The starting design was a 125-residue nanobody directed at subunit IIB of a PTS sugar transporter from Bacillales. All structures and binding effects described here were computed, and none has been tested experimentally.

Target sequence: MKTILVVCSSGLGTSLMIRLHLTSILQEIGLKAHVEQSDSSSIDLYNADLIIGARQIVAALDIAPDIERIALDSLTDKEHLRERLLASSWFQQGMGNGVDNP

Starting nanobody: QVQLVESGGGVVQPGRSLRLSCAASGSISRVLIMGWYRQAPGKQRELVASIVSSYGLINYADSVKGRFTISRDNSKNTMYLQMNSLKPEDTAVYYCYALVLEKLPAGGEKMYAYWGQGTQVTVSS

Backbone model:
């Protein structure tokens, strides 16, 4: 099962909003994934397949370059998150073929 | 229901160009992605290019970057793939697809994939 890691700075409450929106979007797609939350110092504790967070946080992360990052410009806009997830290589190359037919 | 109709495929020599079209019709709720996949004989289907939303976050497979251009004409509900500098490796059946977010009768929303029938592109001497 794939792991999506939401990375936030300490003391921000917006990571819950991102996780709730992300869970809803995964349900729309029909995909199951582990959605975890971490601050930037604890990322190595997770085997993340995809990292999501605010642009300034994600851009500053010192992580393996093969782990895809989604930089968000709005932390509360569900449509923005959906568009960024659907445009990601993680979705387009790995998961997009599995979306249900009507 | 959404219907997708591809056109523009054919047989061409290496180095030439083709333009594929994909026309969408039917009950179109909310189209989140339109794009192209291709499948060569004996290979898995692979992404070629996609446009996310009307303002277009565009993705290309590395193998086609700089040679292929995806575009969309919203007034005609039509998407295009301009394929320049074609190589034998581009030989495949090309499928238009759309991911549509639909409201469920019981509430909530679900994403569905719609696919065209495919159009053959053959690049050979």
């Amino acid at each position: 099962m794939k792991t999506i890691l939401v990375v936030c700075s300490s003391g921000l409450g917006t990571s819950l909003m991102i996780r709730l929106h992300l869970t809803s979007i995964l349900q729309e797609i029909g995909l199951k994934a582990h959605v975890e939350q971490s601050d930037s110092s604890s990322i190595d504790l997770y085997n993340a397949d995809l990292i999501i967070g605010a642009r300034q946080i994600v851009a500053a992360l010192d992580i393996a370059p093969d782990i895809e990052r989604i930089a968000l410009d709005s932390l509360t806009d569900k449509e923005h998150l959906r568009e960024r997830l659907l445009a990601s290589s993680w979705f387009q190359q790995g998961m997009g073929n599995g979306v249900d037919n009507p | 229901q959404v219907q997708l109709v591809e056109s523009g495929g054919g047989v061409v020599q290496p180095g030439r160009s083709l333009r594929l079209s994909c026309a969408a019709s039917g009950s179109i709720s909310r189209v989140l992605i339109m794009g192209w996949y291709r499948q060569a004989p004996g290979k898995q289907r692979e992404l070629v290019a996609s446009i996310v939303s009307s303002y277009g976050l565009i993705n290309y497979a590395d193998s086609v970057k700089g040679r292929f251009t995806i575009s969309r004409d919203n007034s005609k509900n039509t998407m295009y793939l301009q394929m320049n500098s074609l190589k034998p490796e581009d030989t495949a059946v090309y499928y238009c697809y759309a991911l549509v977010l639909e409201k469920l009768p019981a509430g909530g929303e679900k994403m569905y994939a719609y696919w065209g029938q495919g159009t053959q592109v053959t690049v050979s001497s």

Numbering runs sequentially along each chain, without an antibody scheme. The nanobody's CDR1 and CDR2 lay against the target helix bearing Glu79, Glu83, Leu86 and Ala87, while framework residues met target Gln92. CDR3 reached target Glu28 and Phe91 and ran alongside the target's tail, from Val99 to Pro102. Every replacement below was made in the nanobody, starting from the running best.

## Trial 1: position 113

The replacement p.Ala113Asp changed a CDR3 alanine that rested against target Val99 and shared a backbone hydrogen bond with target Asp100. Predicted affinity decreased sharply, and the starting design was kept. No reliable binding pose emerged. The site may have little room for a larger side chain, especially an acid placed between a hydrophobic valine and another acid.

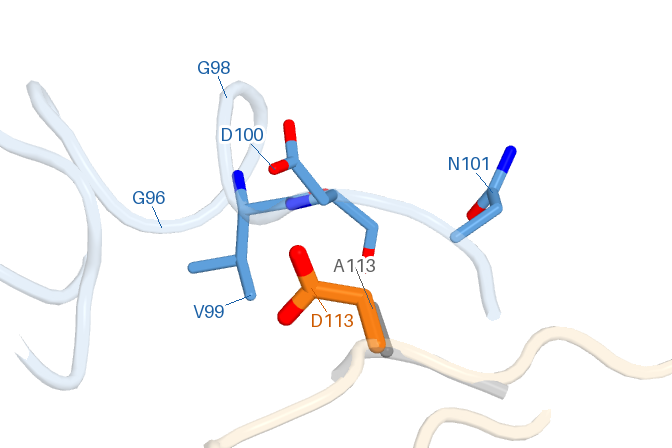
The replacement p.Ala113Asp is laid onto the earlier pose near target Val99 and Asp100, with the old side chain gray, the new one orange and target residues blue. In every panel, a dashed line is a polar contact in that particular model; some don't hold up in repeat predictions, and the text doesn't count them.

## Trial 2: positions 59 and 112

In p.Asn59Asp + p.Tyr112Asn, the original CDR2 asparagine hydrogen-bonded to the backbone of target Ala87, and the CDR3 tyrosine lay across target Asp100, Asn101 and Pro102. The variant scored far below the running best and was dropped. Its placement was uncertain. Aspartate lacks asparagine's side-chain hydrogen-bond donor, and asparagine offers much less surface than tyrosine, so either change could have been responsible.

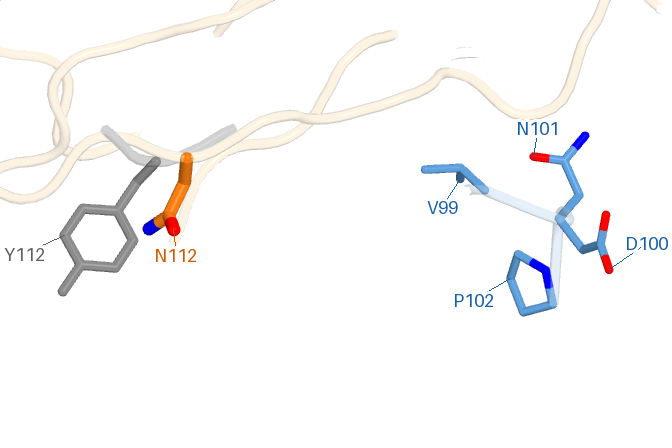
The replacement p.Tyr112Asn is shown with target Val99 through Pro102.

## Trial 3: position 99

The CDR3 leucine changed by p.Leu99Tyr touched target Phe91 and Val99. This replacement was predicted to boost binding, and the variant became the running best. Tyrosine kept both neighbors and added a hydrogen bond to the backbone of target Gly96, while nanobody Met111 gained contact with target Phe91. The ring probably preserved the hydrophobic fit while carrying a hydroxyl to a polar partner that leucine could not use.

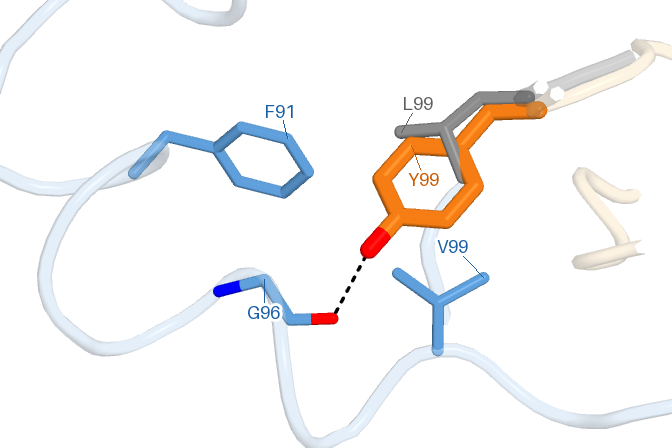
The replacement p.Leu99Tyr is shown with target Phe91, Gly96 and Val99.

## Trial 4: position 54

Before p.Ser54Arg, this CDR2 serine lay against target Glu83 and hydrogen-bonded to it. Predicted affinity was essentially unchanged, so serine stayed. Arginine only grazed the glutamate, and nanobody Ala113 lost contact with target Val99. A positive charge near an acidic patch apparently offered little without a well-placed partner.

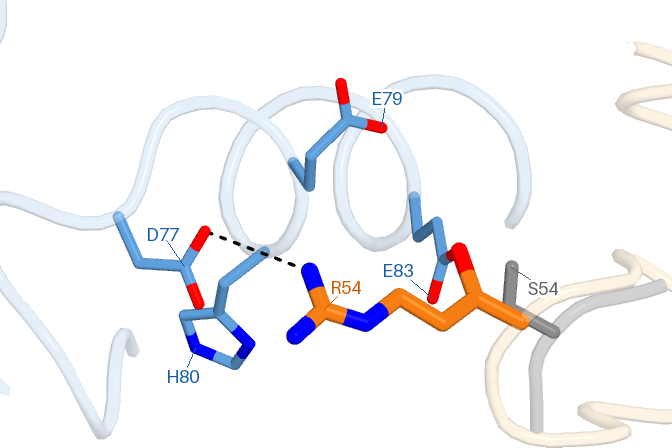
The replacement p.Ser54Arg is shown with target Asp77, Glu79, His80 and Glu83.

## Trial 5: positions 52 and 55

The pair p.Val52Thr + p.Tyr55Ser altered two CDR2 residues touching target Glu83, with the valine also meeting target Ala87. The variant scored above the running best, and both replacements were carried forward.

Thr52 retained valine's contacts and added a hydrogen bond to target Glu83, which Ser55 engaged through both backbone and side chain. Nanobody Tyr37 and Tyr97 gained hydrogen bonds to target Gln92, although nanobody Ile33 left target Leu86 and Phe91. Small hydroxyl-bearing residues plausibly suited the carboxylate, but their separate contributions were not isolated.

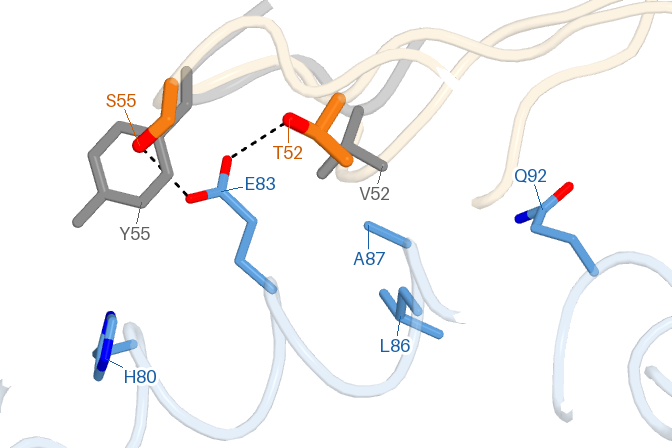
The pair p.Val52Thr + p.Tyr55Ser is shown with target His80, Glu83, Leu86, Ala87 and Gln92.

## Trial 6: position 52

With p.Thr52Tyr, an aromatic ring replaced the threonine that hydrogen-bonded to target Glu83 and touched target Ala87. The change was predicted to diminish binding greatly and was discarded. Tyrosine met target Leu86 and Ala87 and hydrogen-bonded to the Leu86 backbone and to Gln92, but abandoned Glu83. Nanobody Leu57 also lost target Ala87, and nanobody Tyr97 lost its bond to target Gln92. The bulky ring seems to have made its new contacts at its neighbors' expense.

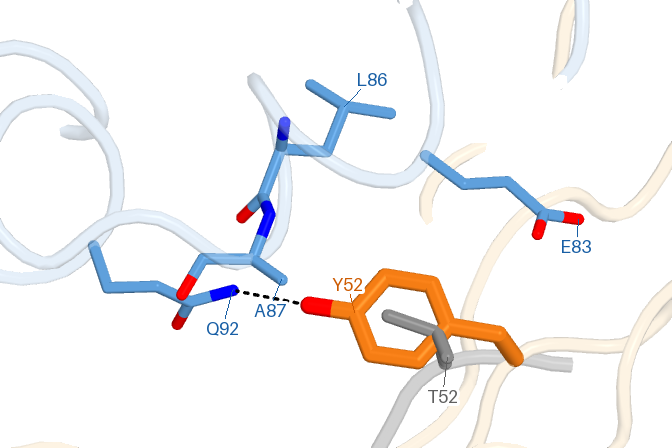
The replacement p.Thr52Tyr is shown with target Glu83, Leu86, Ala87 and Gln92.

## Trial 7: positions 101 and 110

In CDR3, p.Leu101Tyr + p.Lys110Arg changed a leucine resting on target Glu28 and a lysine forming a salt bridge with target Asp100. Predicted affinity decreased steeply, and neither replacement was kept. Tyr101 still touched target Glu28, but Arg110 lost the salt bridge and only brushed Glu28. The nanobody shifted, taking its Tyr99 away from target Gly96 and Val99. Preserving charge did not preserve the pairing, though either larger side chain might have caused the movement.

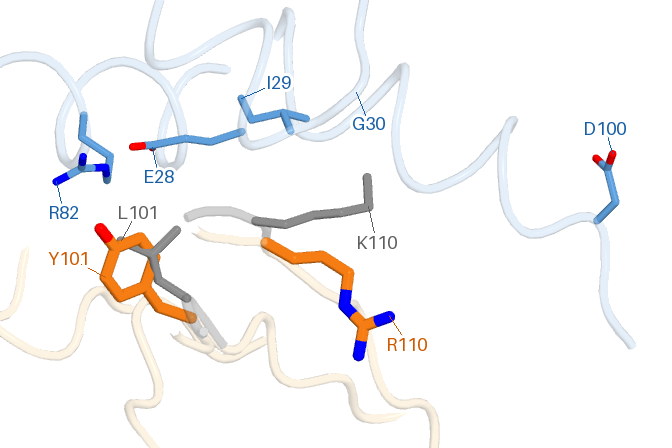
The pair p.Leu101Tyr + p.Lys110Arg is shown with target Glu28, Ile29, Gly30, Arg82 and Asp100.

## Trial 8: positions 97 and 101

The CDR3 residues changed by p.Tyr97Arg + p.Leu101Glu were a tyrosine hydrogen-bonded to target Gln92 and the leucine beside target Glu28. This variant scored well below the running best, a large loss, and was set aside. The complex could not be modeled with confidence. Repulsion between the new glutamate and target Glu28 was one possible cause, and loss of the tyrosine's fit was another.

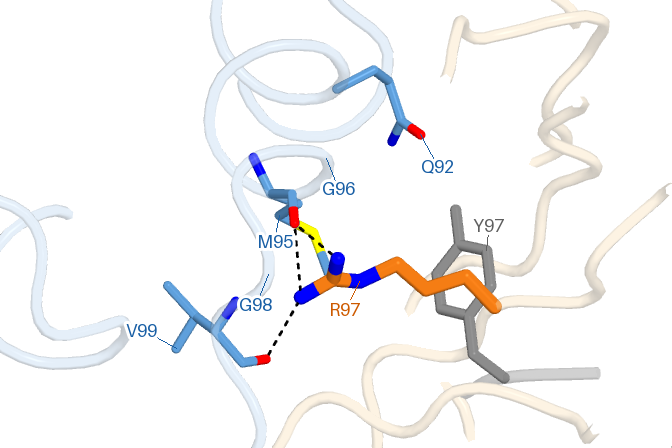
The replacement p.Tyr97Arg is shown with target Gln92, Met95, Gly96, Gly98 and Val99.

## Trial 9: positions 113 and 114

The pair p.Ala113Val + p.Tyr114Asn changed the alanine held against target Val99 and Asp100, and the tyrosine lying on target Pro102. Together they were predicted to diminish binding severely, leaving the running best in place. Val113 touched target Asp100 without the backbone hydrogen bond, and Asn114 found no lasting partner. Farther away, nanobody Arg30 lost its salt bridge to target Glu79. Crowding at 113 would agree with trial 1, but removing the ring from the proline could also have mattered.

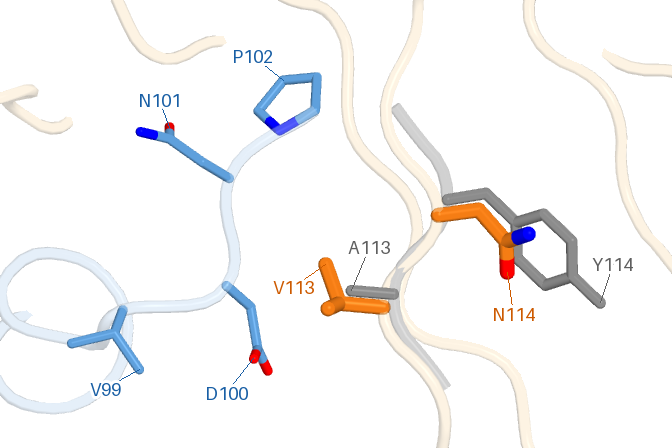
The pair p.Ala113Val + p.Tyr114Asn is shown with target Val99 through Pro102.

## Trial 10: positions 57 and 99

In p.Leu57Thr + p.Tyr99Leu, the CDR2 leucine had touched target Glu83 and Ala87, while the tyrosine had contacted target Phe91 and Val99 and bonded to Gly96. Predicted affinity decreased, and the pair was rejected. Thr57 reached only target Ala87, Leu99 lacked the bond to target Gly96, and nanobody Arg30 again lost its salt bridge. Undoing the gain of trial 3 probably contributed, leaving the cost of the shorter threonine unclear.

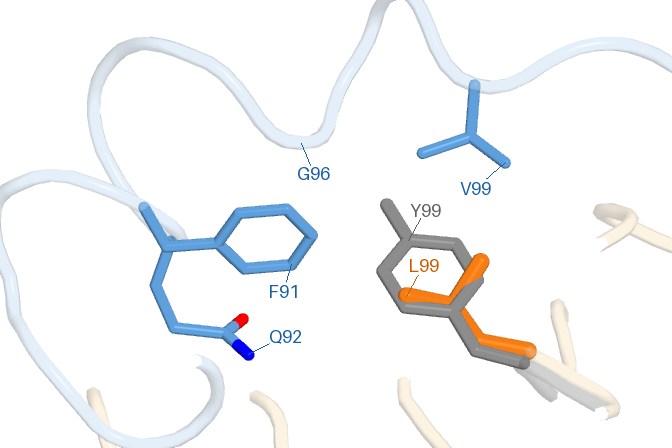
The replacement p.Tyr99Leu is shown with target Phe91, Gln92, Gly96 and Val99.

## Trial 11: positions 57 and 101

Two leucines were changed by p.Leu57Tyr + p.Leu101Glu, the first touching target Glu83 and Ala87 and the second target Glu28. The result scored far below the running best and was not retained. Tyr57 merely skimmed target Arg84 and Ala87, and Glu101 held no stable contact. As the pose moved, nanobody Tyr99 lost target Gly96 and Val99. Both variants containing Glu101 had fared badly, consistent with charge repulsion, but neither tested it alone.

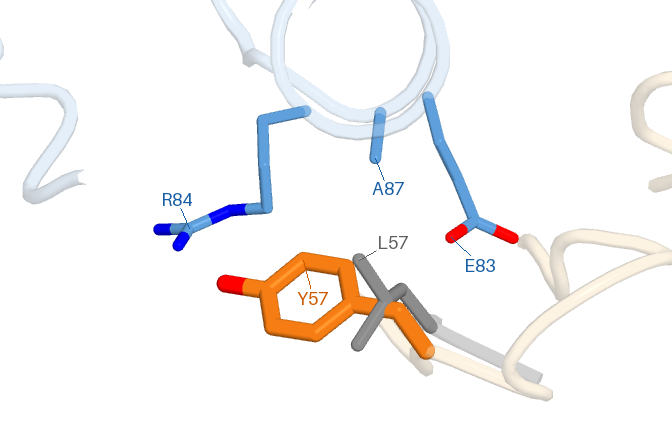
The replacement p.Leu57Tyr is shown with target Glu83, Arg84 and Ala87.

## Trial 12: positions 52 and 109

The pair p.Thr52Asn + p.Glu109Arg replaced the threonine bonded to target Glu83 and a CDR3 glutamate close to the like charge of target Glu28. A large decrease in predicted affinity followed, and both were discarded. No dependable pose was found. Reversing the charge at 109 might have been expected to help, but any benefit could have been masked by losing threonine's compact, branched shape.

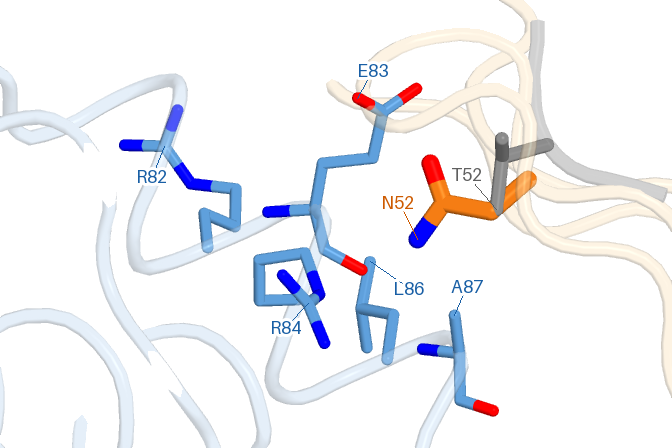
The replacement p.Thr52Asn is laid onto the earlier pose near target Arg82, Glu83, Arg84, Leu86 and Ala87.

## Trial 13: positions 54 and 57

Before p.Ser54Arg + p.Leu57Ile, the serine's backbone hydrogen-bonded to target Glu83, and the leucine rested on target Glu83 and Ala87. Predicted affinity increased, making this variant the running best.

Arg54 kept the backbone bond, lay along target Glu79 and Glu83, and formed a salt bridge with target Asp77. Ile57 preserved leucine's contacts. Arginine had made no appreciable difference in trial 4, so the intervening changes at 52 and 55, or the accompanying isoleucine, may have helped position it. The gain could only be assigned to the pair.

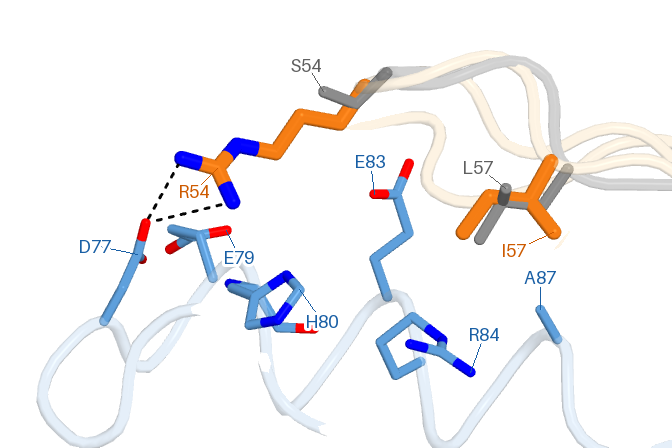
The pair p.Ser54Arg + p.Leu57Ile is shown with target Asp77, Glu79, His80, Glu83, Arg84 and Ala87.

## Trial 14: position 52

The replacement p.Thr52His changed the threonine that nestled against target Glu83 and hydrogen-bonded to it. Histidine was predicted to diminish binding strongly, so threonine remained. The ring contacted target Leu86 and Ala87 instead. Nanobody Arg54 lost its backbone bond to target Glu83, and nanobody Ile57 lost its contacts with the helix. As with tyrosine, extra bulk appeared to unseat the surrounding loop.

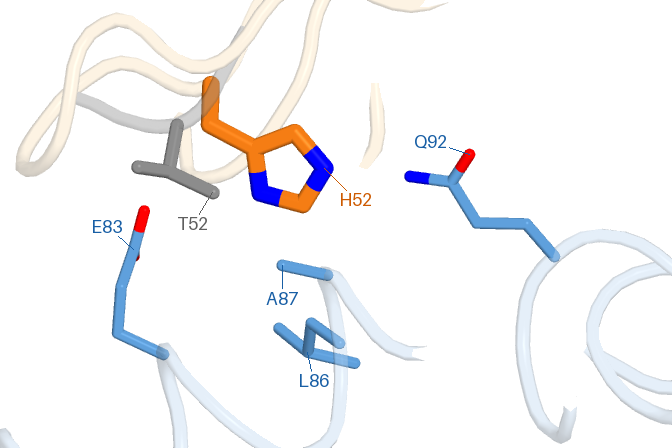
The replacement p.Thr52His is shown with target Glu83, Leu86, Ala87 and Gln92.

## Trial 15: position 53

The CDR2 serine changed by p.Ser53Asn had only marginal contact with target Glu83. The variant scored about level with the running best and was not adopted. Asparagine was just as peripheral, suggesting that neither side chain contributed much to the interface.

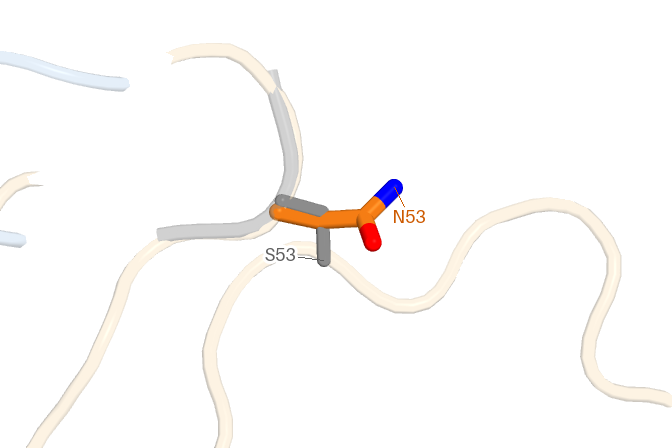
The replacement p.Ser53Asn is shown with no target residue close enough to be drawn.

## Trial 16: position 52

In p.Thr52Arg, a long, positive side chain replaced the threonine bonded to target Glu83. Predicted affinity decreased drastically, and the running best stood. The modeling gave no trustworthy placement. Although arginine complements glutamate in charge, it was probably too large for a site where valine and threonine had fitted.

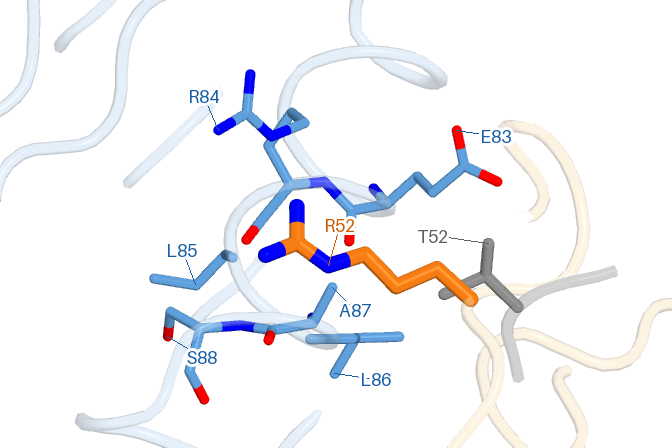
The replacement p.Thr52Arg is laid onto the earlier pose near target Glu83 through Ser88.

## The final design and the target's preferences

The overall best came from trial 13 and carried p.Val52Thr + p.Ser54Arg + p.Tyr55Ser + p.Leu57Ile + p.Leu99Tyr. It scored far above the starting design, with a confidently predicted interface.

Final nanobody: QVQLVESGGGVVQPGRSLRLSCAASGSISRVLIMGWYRQAPGKQRELVASITSRSGIINYADSVKGRFTISRDNSKNTMYLQMNSLKPEDTAVYYCYAYVLEKLPAGGEKMYAYWGQGTQVTVSS

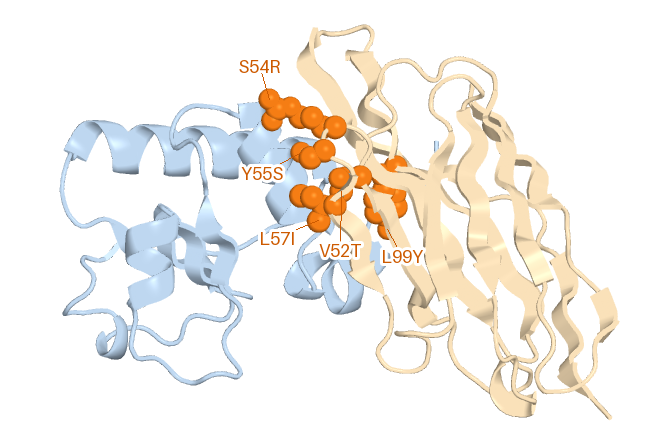
The whole final complex is shown with the target pale blue, the nanobody pale orange and side chains that differ from the start as orange spheres.

Along the target's acidic helix, the predictions favored small hydrogen-bonding side chains at nanobody positions 52 and 55, both engaging target Glu83. In that setting, they favored Arg54 reaching target Asp77 together with a branched hydrophobic residue at 57 against target Ala87. Nanobody Arg30, Leu32, Ser50 and Asn59 supplied further contacts along this face.

In CDR3, the predictions favored tyrosine at 99, combining hydrophobic contact at target Phe91 and Val99 with a bond to the Gly96 backbone. Nanobody Met111 occupied the neighboring hydrophobic patch. The target's tail was held by nanobody Lys110 pairing with Asp100, a small Ala113 making a backbone bond, and aromatic rings at 112 and 114, although the lysine and rings were only changed in combinations.

The clearest things to avoid were bulk at 52 and an acid at 113. With less certainty, the predictions also argued against an acid at 101 beside target Glu28 and against trading the tail's aromatic partners for small polar residues.